# Side-chain swaps in a minibinder for an AsnC family regulator

The target is an AsnC family transcriptional regulator from Candidatus Woesearchaeota.

Target sequence: MTAAMHWGDPLISAFVLIAVRAGREKKVLNEIQGVKGIEFVNELYGEWDLIAKLEGEQLEAIDHIISDDIRTNPDVKLTSTMIVAR

Starting binder, the first reference: SSEEVEEVIRLIDALHEQYEIYRDDVENPQGRDPELQRNLQEIFGELLESSDDLIEELREEGEEGLARRLQRKRDYAARVFDREMRIAERLQ

Structure prediction before any mutation:
Amino acid sequence: MTAAMHWGDPLISAFVLIAVRAGREKKVLNEIQGVKGIEFVNELYGEWDLIAKLEGEQLEAIDHIISDDIRTNPDVKLTSTMIVAR
Amino acid sequence: SSEEVEEVIRLIDALHEQYEIYRDDVENPQGRDPELQRNLQEIFGELLESSDDLIEELREEGEEGLARRLQRKRDYAARVFDREMRIAERLQ
């Protein structure tokens, strides 16, 4: 716990770029924006379809959200994650 | 690691693309989604801080080539971000 004390609450953030099947952007957005640990989700223009900000107390919590709530969605094709340790 | 650098650059490029599209639509109401703009500003601020931390780590590890590549991308992104912040302030 001590090594991760970079802000008041020891939260870890991640930004996840998400590519989805064509035409499924709003559907996937609606399915994941209510997931605990996802702070926000927005549609993007260009190569990536969505971006999500995740927060968790540990890297494992971030990994679980990505694997269990995002990548399990059959309409999600690709994800790219940047862990932010401020 | 090389993979971490690629992930950061990928995010920088995706954010830069949003600002280029948004700037082209400044006189167009659909280019002024305030929720998206607010979230992009938050993401960008955290991205610059995380990039600086990663650059320092790479240099301590002797990965000067990766550090310089990320530094160039980070500096360009910061200029874009600073310009967009000034534009947003003027439009209020």
């Amino acid at each position: 716990m001590t090594a991760a004390m970079h802000w008041g609450d020891p939260l870890i953030s991640a930004f996840v770029l998400i590519a989805v099947r064509a035409g499924r952007e709003k559907k996937v957005l609606n399915e994941i924006q209510g997931v605990k640990g996802i702070e926000f989700v927005n549609e993007l223009y260009g190569e990536w379809d969505l971006i999500a900000k995740l927060e968790g107390e540990q890297l494992e919590a971030i990994d679980h959200i990505i694997s269990d709530d995002i990548r399990t969605n059959p309409d999600v094709k690709l994800t790219s994650t940047m862990i932010v340790a401020r | 690691s090389s993979e971490e650098v690629e992930e950061v650059i990928r995010l920088i490029d995706a954010l830069h693309e949003q600002y280029e599209i948004y700037r082209d639509d400044v006189e167009n109401p659909q280019g002024r989604d305030p929720e998206l703009q607010r979230n992009l500003q938050e993401i960008f601020g955290e991205l610059l801080e995380s990039s600086d931390d990663l650059i320092e780590e790479l240099r301590e590890e002797g990965e000067e080539g990766l550090a310089r590549r990320l530094q160039r991308k980070r500096d360009y992104a910061a200029r874009v971000f600073d310009r967009e912040m000034r534009i947003a302030e003027r439009l209020q």

Every structure here is modelled, and every verdict on binding is a prediction drawn from the modelled interface, not a measurement.

## Glu46Met

Glu46, in the binder's second helix, lies against the target's Phe15 and forms a salt bridge with its Lys53. Is the binder predicted to be worse after Glu46Met?

No, it is predicted to bind better, and this variant becomes the reference. Met46 gives up the salt bridge but packs against the target's Phe15, Lys53 and Val84, while binder Gln18 slips off target Tyr45. A flexible nonpolar side chain probably suits this largely greasy patch better than a carboxylate.

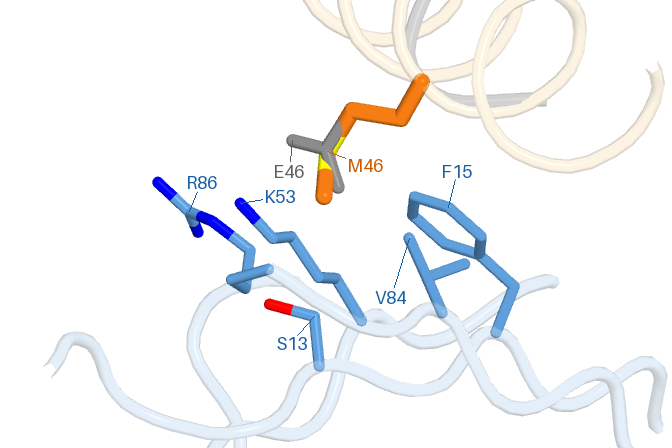
Glu46Met near target Phe15, Lys53 and Val84, with the old side chain gray, the new one orange and target residues blue. In every panel, a dashed line is a polar contact in that particular model; the text follows the consensus of the predictions, so the two can differ.

## Glu7Asn and Leu15Pro

In the first helix, Glu7 rests on the target's Thr81 and Leu15 grazes its Ile51. Following Glu7Asn and Leu15Pro, how does predicted binding compare with the reference?

It is far worse, and the model finds no reliable placement for the binder. Proline lacks the backbone NH that a helix needs, making Pro15 the likelier culprit, though the swaps are not tested apart.

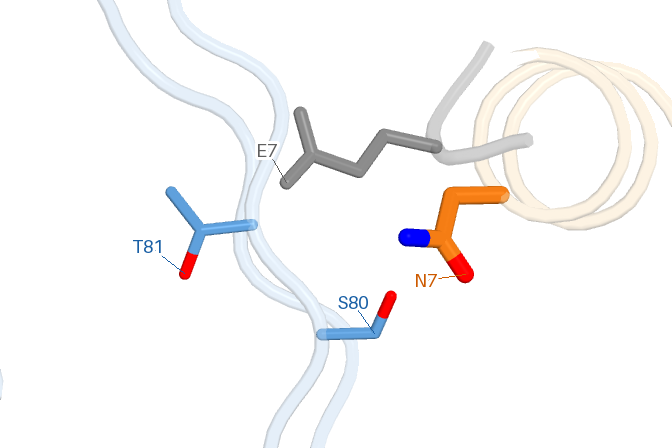
Glu7Asn beside target Ser80 and Thr81.

## Leu11Arg

Leu11, in the first helix, nestles among the target's Phe15, Leu17 and Met82. What does Leu11Arg do to predicted affinity?

It falls steeply. Arg11 still touches Phe15 and Met82 and hydrogen-bonds to the target's Ser80 and Thr81 backbone, but leaves Leu17. Binder Ala14 also loses Leu17, and binder Arg10 loses its bond to Ser80. The new polar contacts apparently cannot pay for putting a charge in a hydrophobic site.

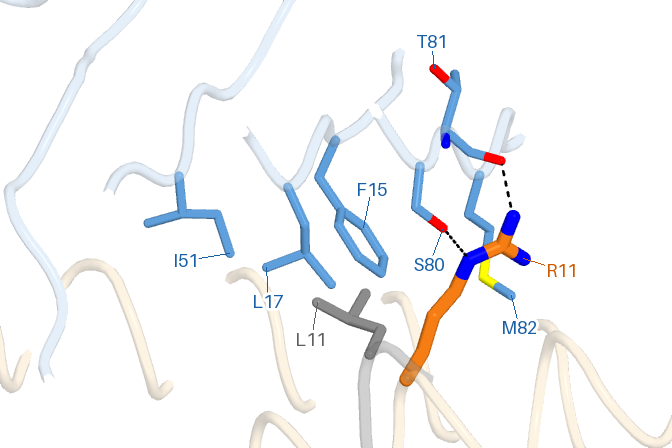
Leu11Arg among target Phe15, Leu17, Ser80, Thr81 and Met82.

## Gln18Asn and Asn28Ser

Gln18, in the first helix, touches the target's Leu44 and hydrogen-bonds to the backbone of its Tyr45. Binder Asn28 sits in a loop without lasting target contact. Do Gln18Asn and Asn28Ser make a worse binder in the model?

Yes, predicted binding is weaker. Asn18 keeps both interactions and adds packing on Tyr45, while Ser28 stays clear of the target, so the contacts do not explain the drop.

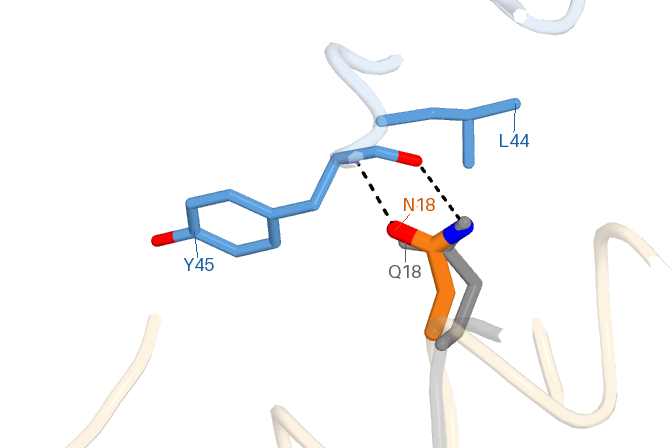
Gln18Asn beside target Leu44 and Tyr45.

## Gln18Asn

The reference still has Gln18 against the target's Leu44 and Tyr45 backbone. With Gln18Asn alone, how does predicted binding compare?

It is again worse, so the loop swap is not needed for a loss. Asn18 makes the same contacts as in the previous variant. Perhaps the shorter amide reaches the target's backbone less comfortably in this setting.

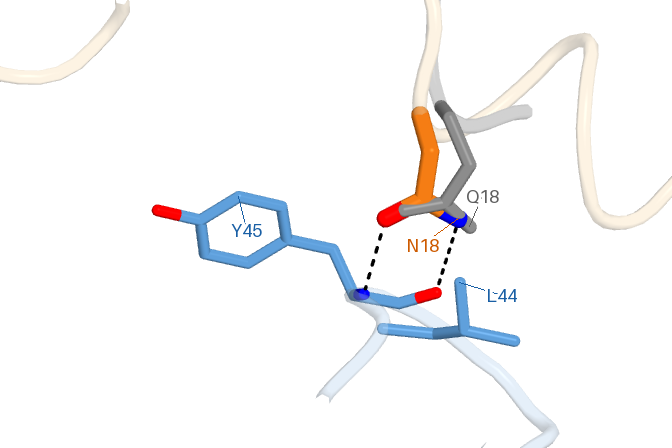
The single swap Gln18Asn at target Leu44 and Tyr45.

## Ile43Tyr

Ile43, in the second helix, fits against the target's Phe15, Phe40 and Ile51. How does predicted affinity respond to Ile43Tyr?

It drops sharply. Tyr43 keeps those neighbours and even adds hydrogen bonds to the target's Asn42 and Ile51 backbone. More contacts need not mean a better fit: the large ring may crowd a site sized for isoleucine, and burying its hydroxyl may be costly.

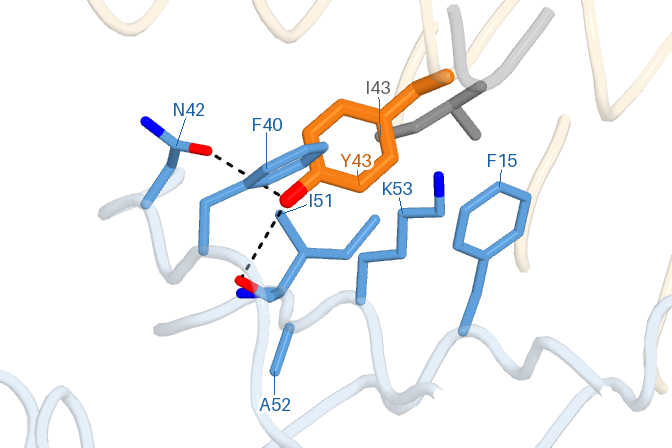
Ile43Tyr among target Phe15, Phe40, Asn42 and Ile51.

## Glu7Ala and Ile21Arg

Along the first helix, Glu7 meets the target's Thr81 and Ile21 meets its Tyr45. Is predicted binding worse after Glu7Ala and Ile21Arg?

No, it is better, and both swaps enter the reference. Ala7 only brushes the target's Ser80 and Thr81, Arg21 lies on Tyr45, and binder Gln18 regains its packing on that tyrosine. A long, positively charged side chain can pair well with an aromatic ring, but either swap could account for the gain.

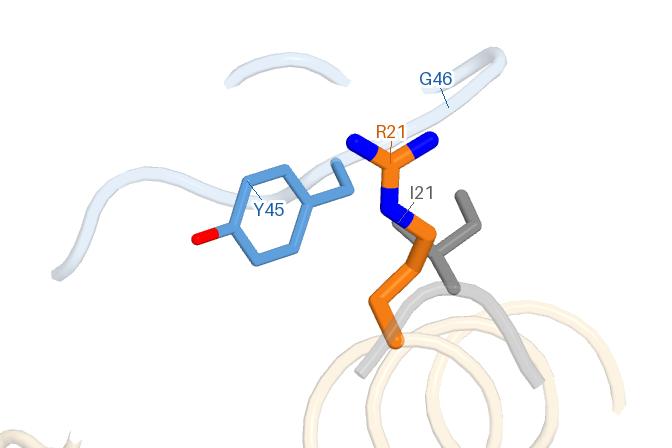
Ile21Arg beside target Tyr45 and Gly46.

## Gln18Met, Asn39Tyr and Glu42Tyr

Binder Gln18 touches the target's Leu44 and Tyr45 and bonds to the Tyr45 backbone. In the second helix, Asn39 rests on target Phe40 and hydrogen-bonds to target Asn42, while Glu42 forms a salt bridge with target Lys53, close to the like-charged target Glu39. Following Gln18Met, Asn39Tyr and Glu42Tyr, how does the binder compare with the reference?

It is predicted to bind far worse, with no trustworthy docked arrangement. Trading these polar partners for less polar, mostly bulkier side chains plausibly disrupts the fit, though no single swap can be blamed.

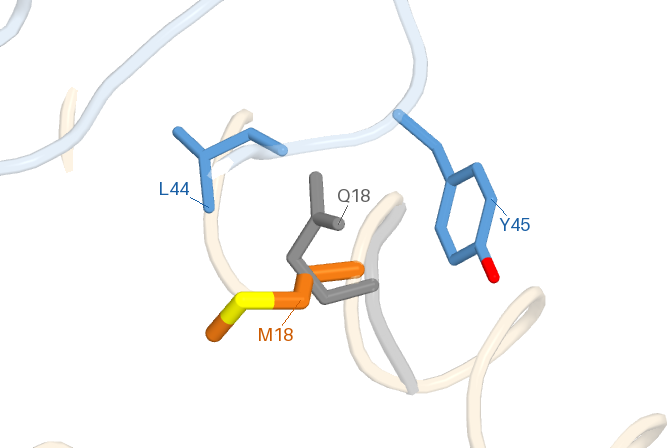
Gln18Met near target Leu44 and Tyr45, with the variant overlaid on the earlier design's pose.

## Asp25Tyr, Asn39Asp and Glu57Val

Asp25 in the first helix and Glu57 in the second have no persistent target contact, whereas Asn39 engages the target's Phe40 and Asn42. What happens to predicted affinity with Asp25Tyr, Asn39Asp and Glu57Val?

It falls a long way. Tyr25 reaches the target's Tyr45, Val57 stays out of contact, and Asp39 retains Phe40 and the hydrogen bond to Asn42. A negative charge against the Phe40 ring may be unfavorable, but neither the contacts nor this combination settles the cause.

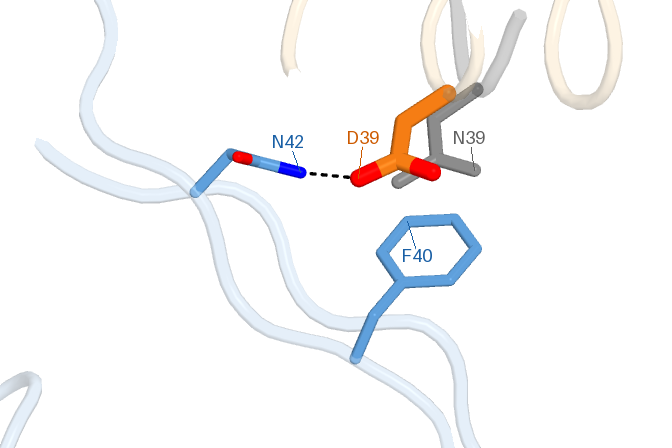
Asn39Asp beside target Phe40 and Asn42.

## Arg21Lys, Asp25Glu and Leu54Tyr

Binder Arg21 lies on the target's Tyr45, while Asp25 and the second helix's Leu54 have no steady partner on the target. Do Arg21Lys, Asp25Glu and Leu54Tyr leave the binder worse in the prediction?

No, modelled binding improves, and all three are carried forward. Lys21 stays on Tyr45 and Glu25 remains unengaged. Tyr54 hydrogen-bonds to the backbone of target Ile83 and packs on target Ala85, whose backbone also gains a bond from binder Ser50. This added grip on the target's C-terminal stretch is a plausible explanation, although Leu54Tyr is never tried alone.

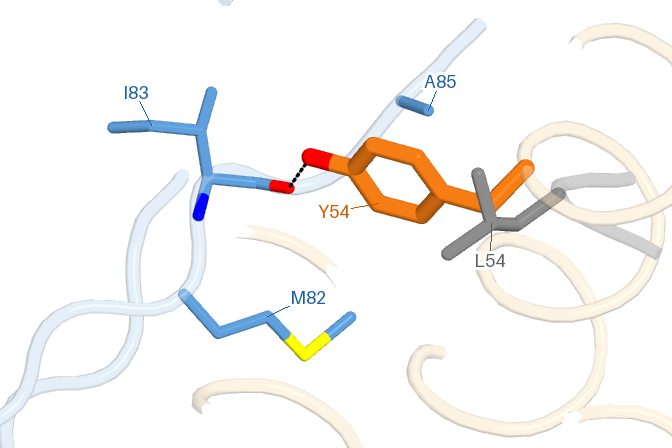
Leu54Tyr beside target Met82, Ile83 and Ala85.

## Ala7Met and Lys21Tyr

Binder Ala7 skims the target's Ser80, Thr81 and Met82, and Lys21 rests on its Tyr45. After Ala7Met and Lys21Tyr, how does predicted binding stand against the reference?

It is much worse. Met7 only grazes Thr81, and Tyr21 remains on Tyr45. Farther off, binder Ser50 loses its bond to target Ala85 and binder Tyr54 no longer packs there. Added bulk at either position may shift the binder enough to loosen that edge.

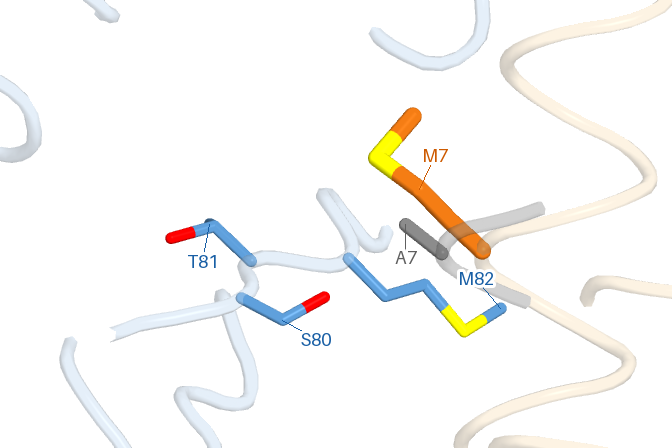
Ala7Met near target Ser80, Thr81 and Met82.

## Ile43Ala

Binder Ile43 still occupies the space by the target's Phe15, Phe40 and Ile51. Which way does Ile43Ala move predicted affinity?

It falls. Ala43 reaches only Phe15, and the same contacts of binder Ser50 and Tyr54 with target Ala85 disappear. Alanine probably leaves a cavity. Together with the tyrosine result, this suggests the site prefers a medium-sized hydrophobic side chain.

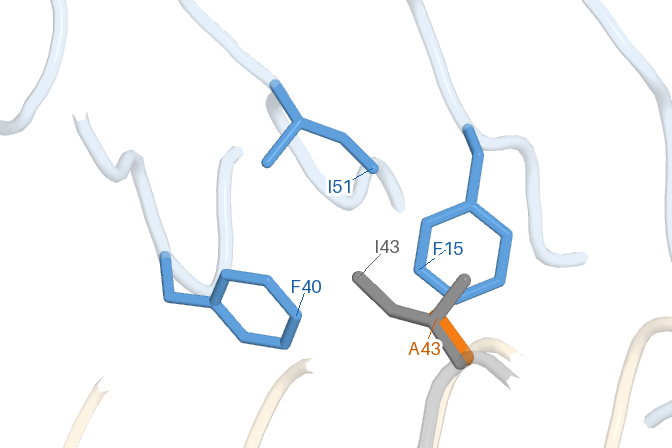
Ile43Ala among target Phe15, Phe40 and Ile51.

## Gln18Asn and Asp53Leu

Binder Gln18 packs against the target's Leu44 and Tyr45 and bonds to the Tyr45 backbone. Asp53, in the second helix, forms a salt bridge with target Arg86. Is the binder predicted to be worse with Gln18Asn and Asp53Leu?

No, it is predicted to bind about the same, and the reference stays. Asn18 keeps Leu44 and the backbone bond but loses packing on Tyr45. Leu53 trades the salt bridge for packing on target Ala85 and Arg86. Binder Ala14 now touches target Trp48, and binder Glu17 bonds to the backbone of target Glu47, despite their like charges. These gains may offset the earlier cost of Asn18, or that cost may be smaller in this reference.

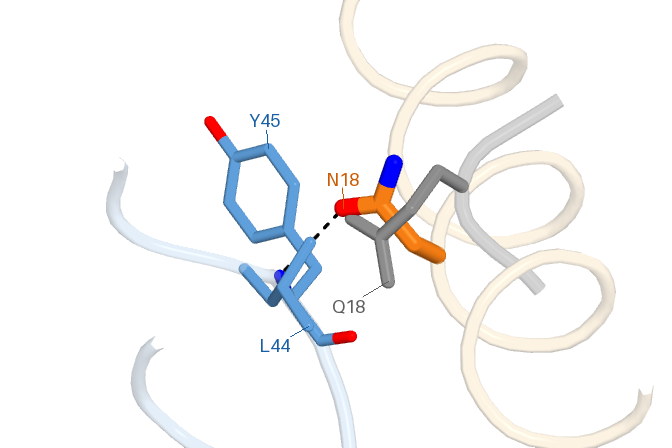
Gln18Asn next to target Leu44 and Tyr45.

## Phe44Met

Phe44, in the binder's second helix, makes no sustained contact with the target. Following Phe44Met, how does predicted binding compare?

It is comparable, and the swap is not kept. Met44 is equally uninvolved, and exchanging one hydrophobic side chain for another here presumably leaves the binding face intact.

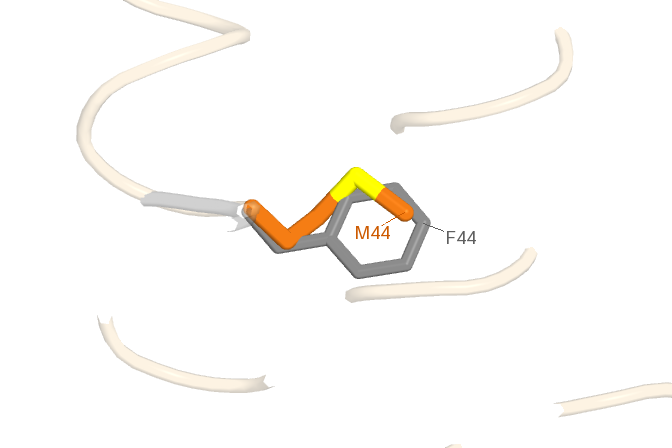
Phe44Met, with no target residue near enough to draw.

## Glu4Pro and Ala14Asp

Glu4, near the start of the first helix, has no regular target contact, while Ala14 sits against the target's Leu17. What do Glu4Pro and Ala14Asp do to predicted affinity?

It plunges, and the model cannot settle on a bound position. Asp14 would press a charge against a hydrophobic side chain, which seems the larger problem, though Pro4 might also disturb the helix.

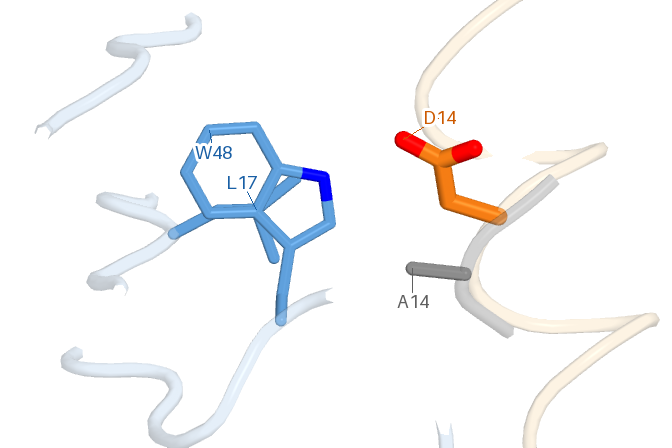
Ala14Asp near target Leu17 and Trp48.

## Arg10Lys, Ile43Lys and Leu47Ile

Binder Arg10 hydrogen-bonds to the target's Ser80, Ile43 contacts its Phe15, Phe40 and Ile51, and Leu47 leans on its Met82. Is predicted binding worse after Arg10Lys, Ile43Lys and Leu47Ile?

Yes, far worse, and no convincing complex emerges. The swaps at 10 and 47 are chemically mild, so suspicion falls on a charged Lys43 among hydrophobic neighbours, although all three may contribute.

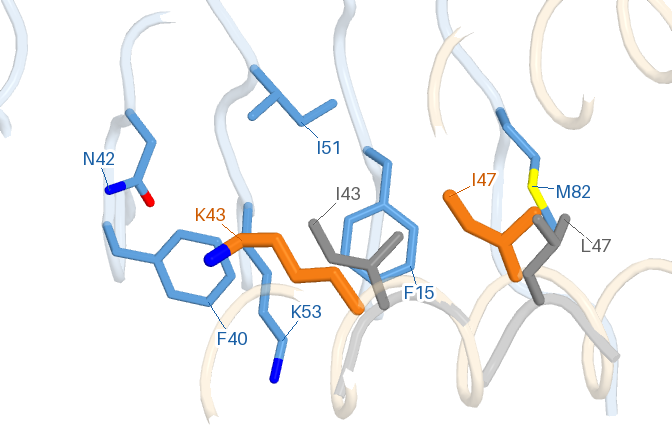
Ile43Lys and Leu47Ile near target Phe15, Phe40, Ile51 and Met82, with the variant overlaid on the earlier design's pose.

## Ser2Glu and Lys21Ile

Ser2, at the start of the first helix, stays off the target, while Lys21 lies on the target's Tyr45. With Ser2Glu and Lys21Ile, how does the binder compare with the reference?

It is predicted to bind worse. Glu2 finds no steady partner and Ile21 still touches Tyr45, so the contacts show no cause. The result fits a preference for a long, basic residue at 21, but that position is never changed alone.

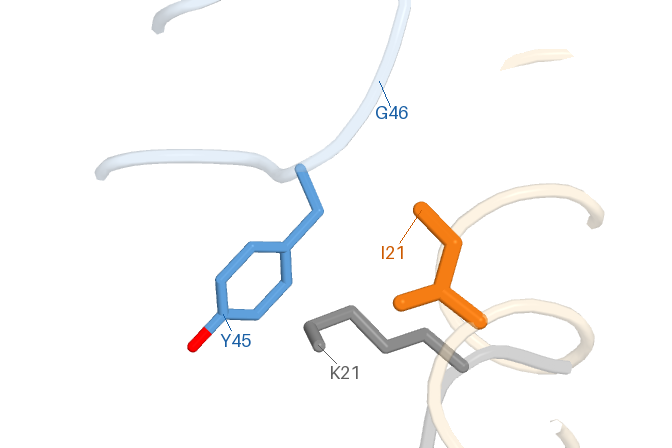
Lys21Ile beside target Tyr45 and Gly46.

## What does this target want from a binder?

The best design is the reference reached with Arg21Lys, Asp25Glu and Leu54Tyr. Relative to the start, it carries Glu7Ala, Ile21Lys, Asp25Glu, Glu46Met and Leu54Tyr. It is predicted to bind far better, with a confidently modelled interface.

Final binder: SSEEVEAVIRLIDALHEQYEKYRDEVENPQGRDPELQRNLQEIFGMLLESSDDYIEELREEGEEGLARRLQRKRDYAARVFDREMRIAERLQ

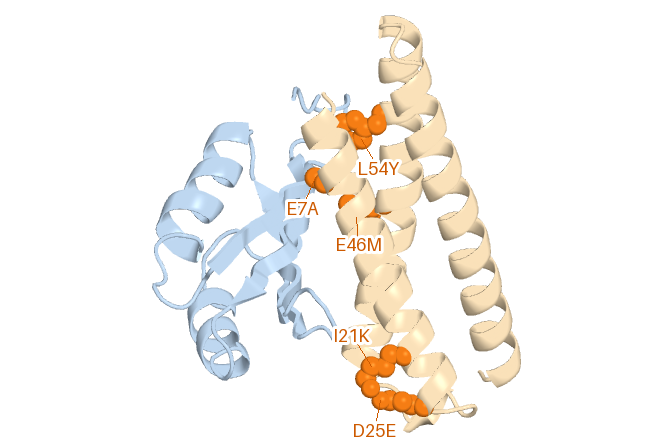
The final complex, with the target pale blue, the binder pale orange and side chains that differ from the start as orange spheres.

The predictions favor nonpolar side chains over the target's strand surface of Phe15, Leu17, Phe40, Ile51, Met82 and Val84. Binder Val8, Leu11, Ala14, Ile43, Met46 and Leu47 cover it. Single swaps give the clearest support: leucine over arginine at 11, isoleucine over tyrosine or alanine at 43, and methionine over glutamate at 46.

Around that core, the favored design uses polar partners. Binder Arg10 bonds to target Ser80, Gln18 to the target's Tyr45 backbone and Asn39 to target Asn42, while binder Glu42 pairs with target Lys53. Binder Asp53 pairs with target Arg86, though leucine there is tolerated alongside Asn18. Evidence from combined swaps also points to a small residue at 7, lysine or arginine at 21, and tyrosine at 54, which joins binder Ser50 in holding the target's backbone at Ile83 and Ala85.

The predictions argue against charges in the hydrophobic core, too much or too little bulk at 43 and, less directly, proline within a helix. Extra hydrogen bonds do not rescue a side chain that suits its site poorly.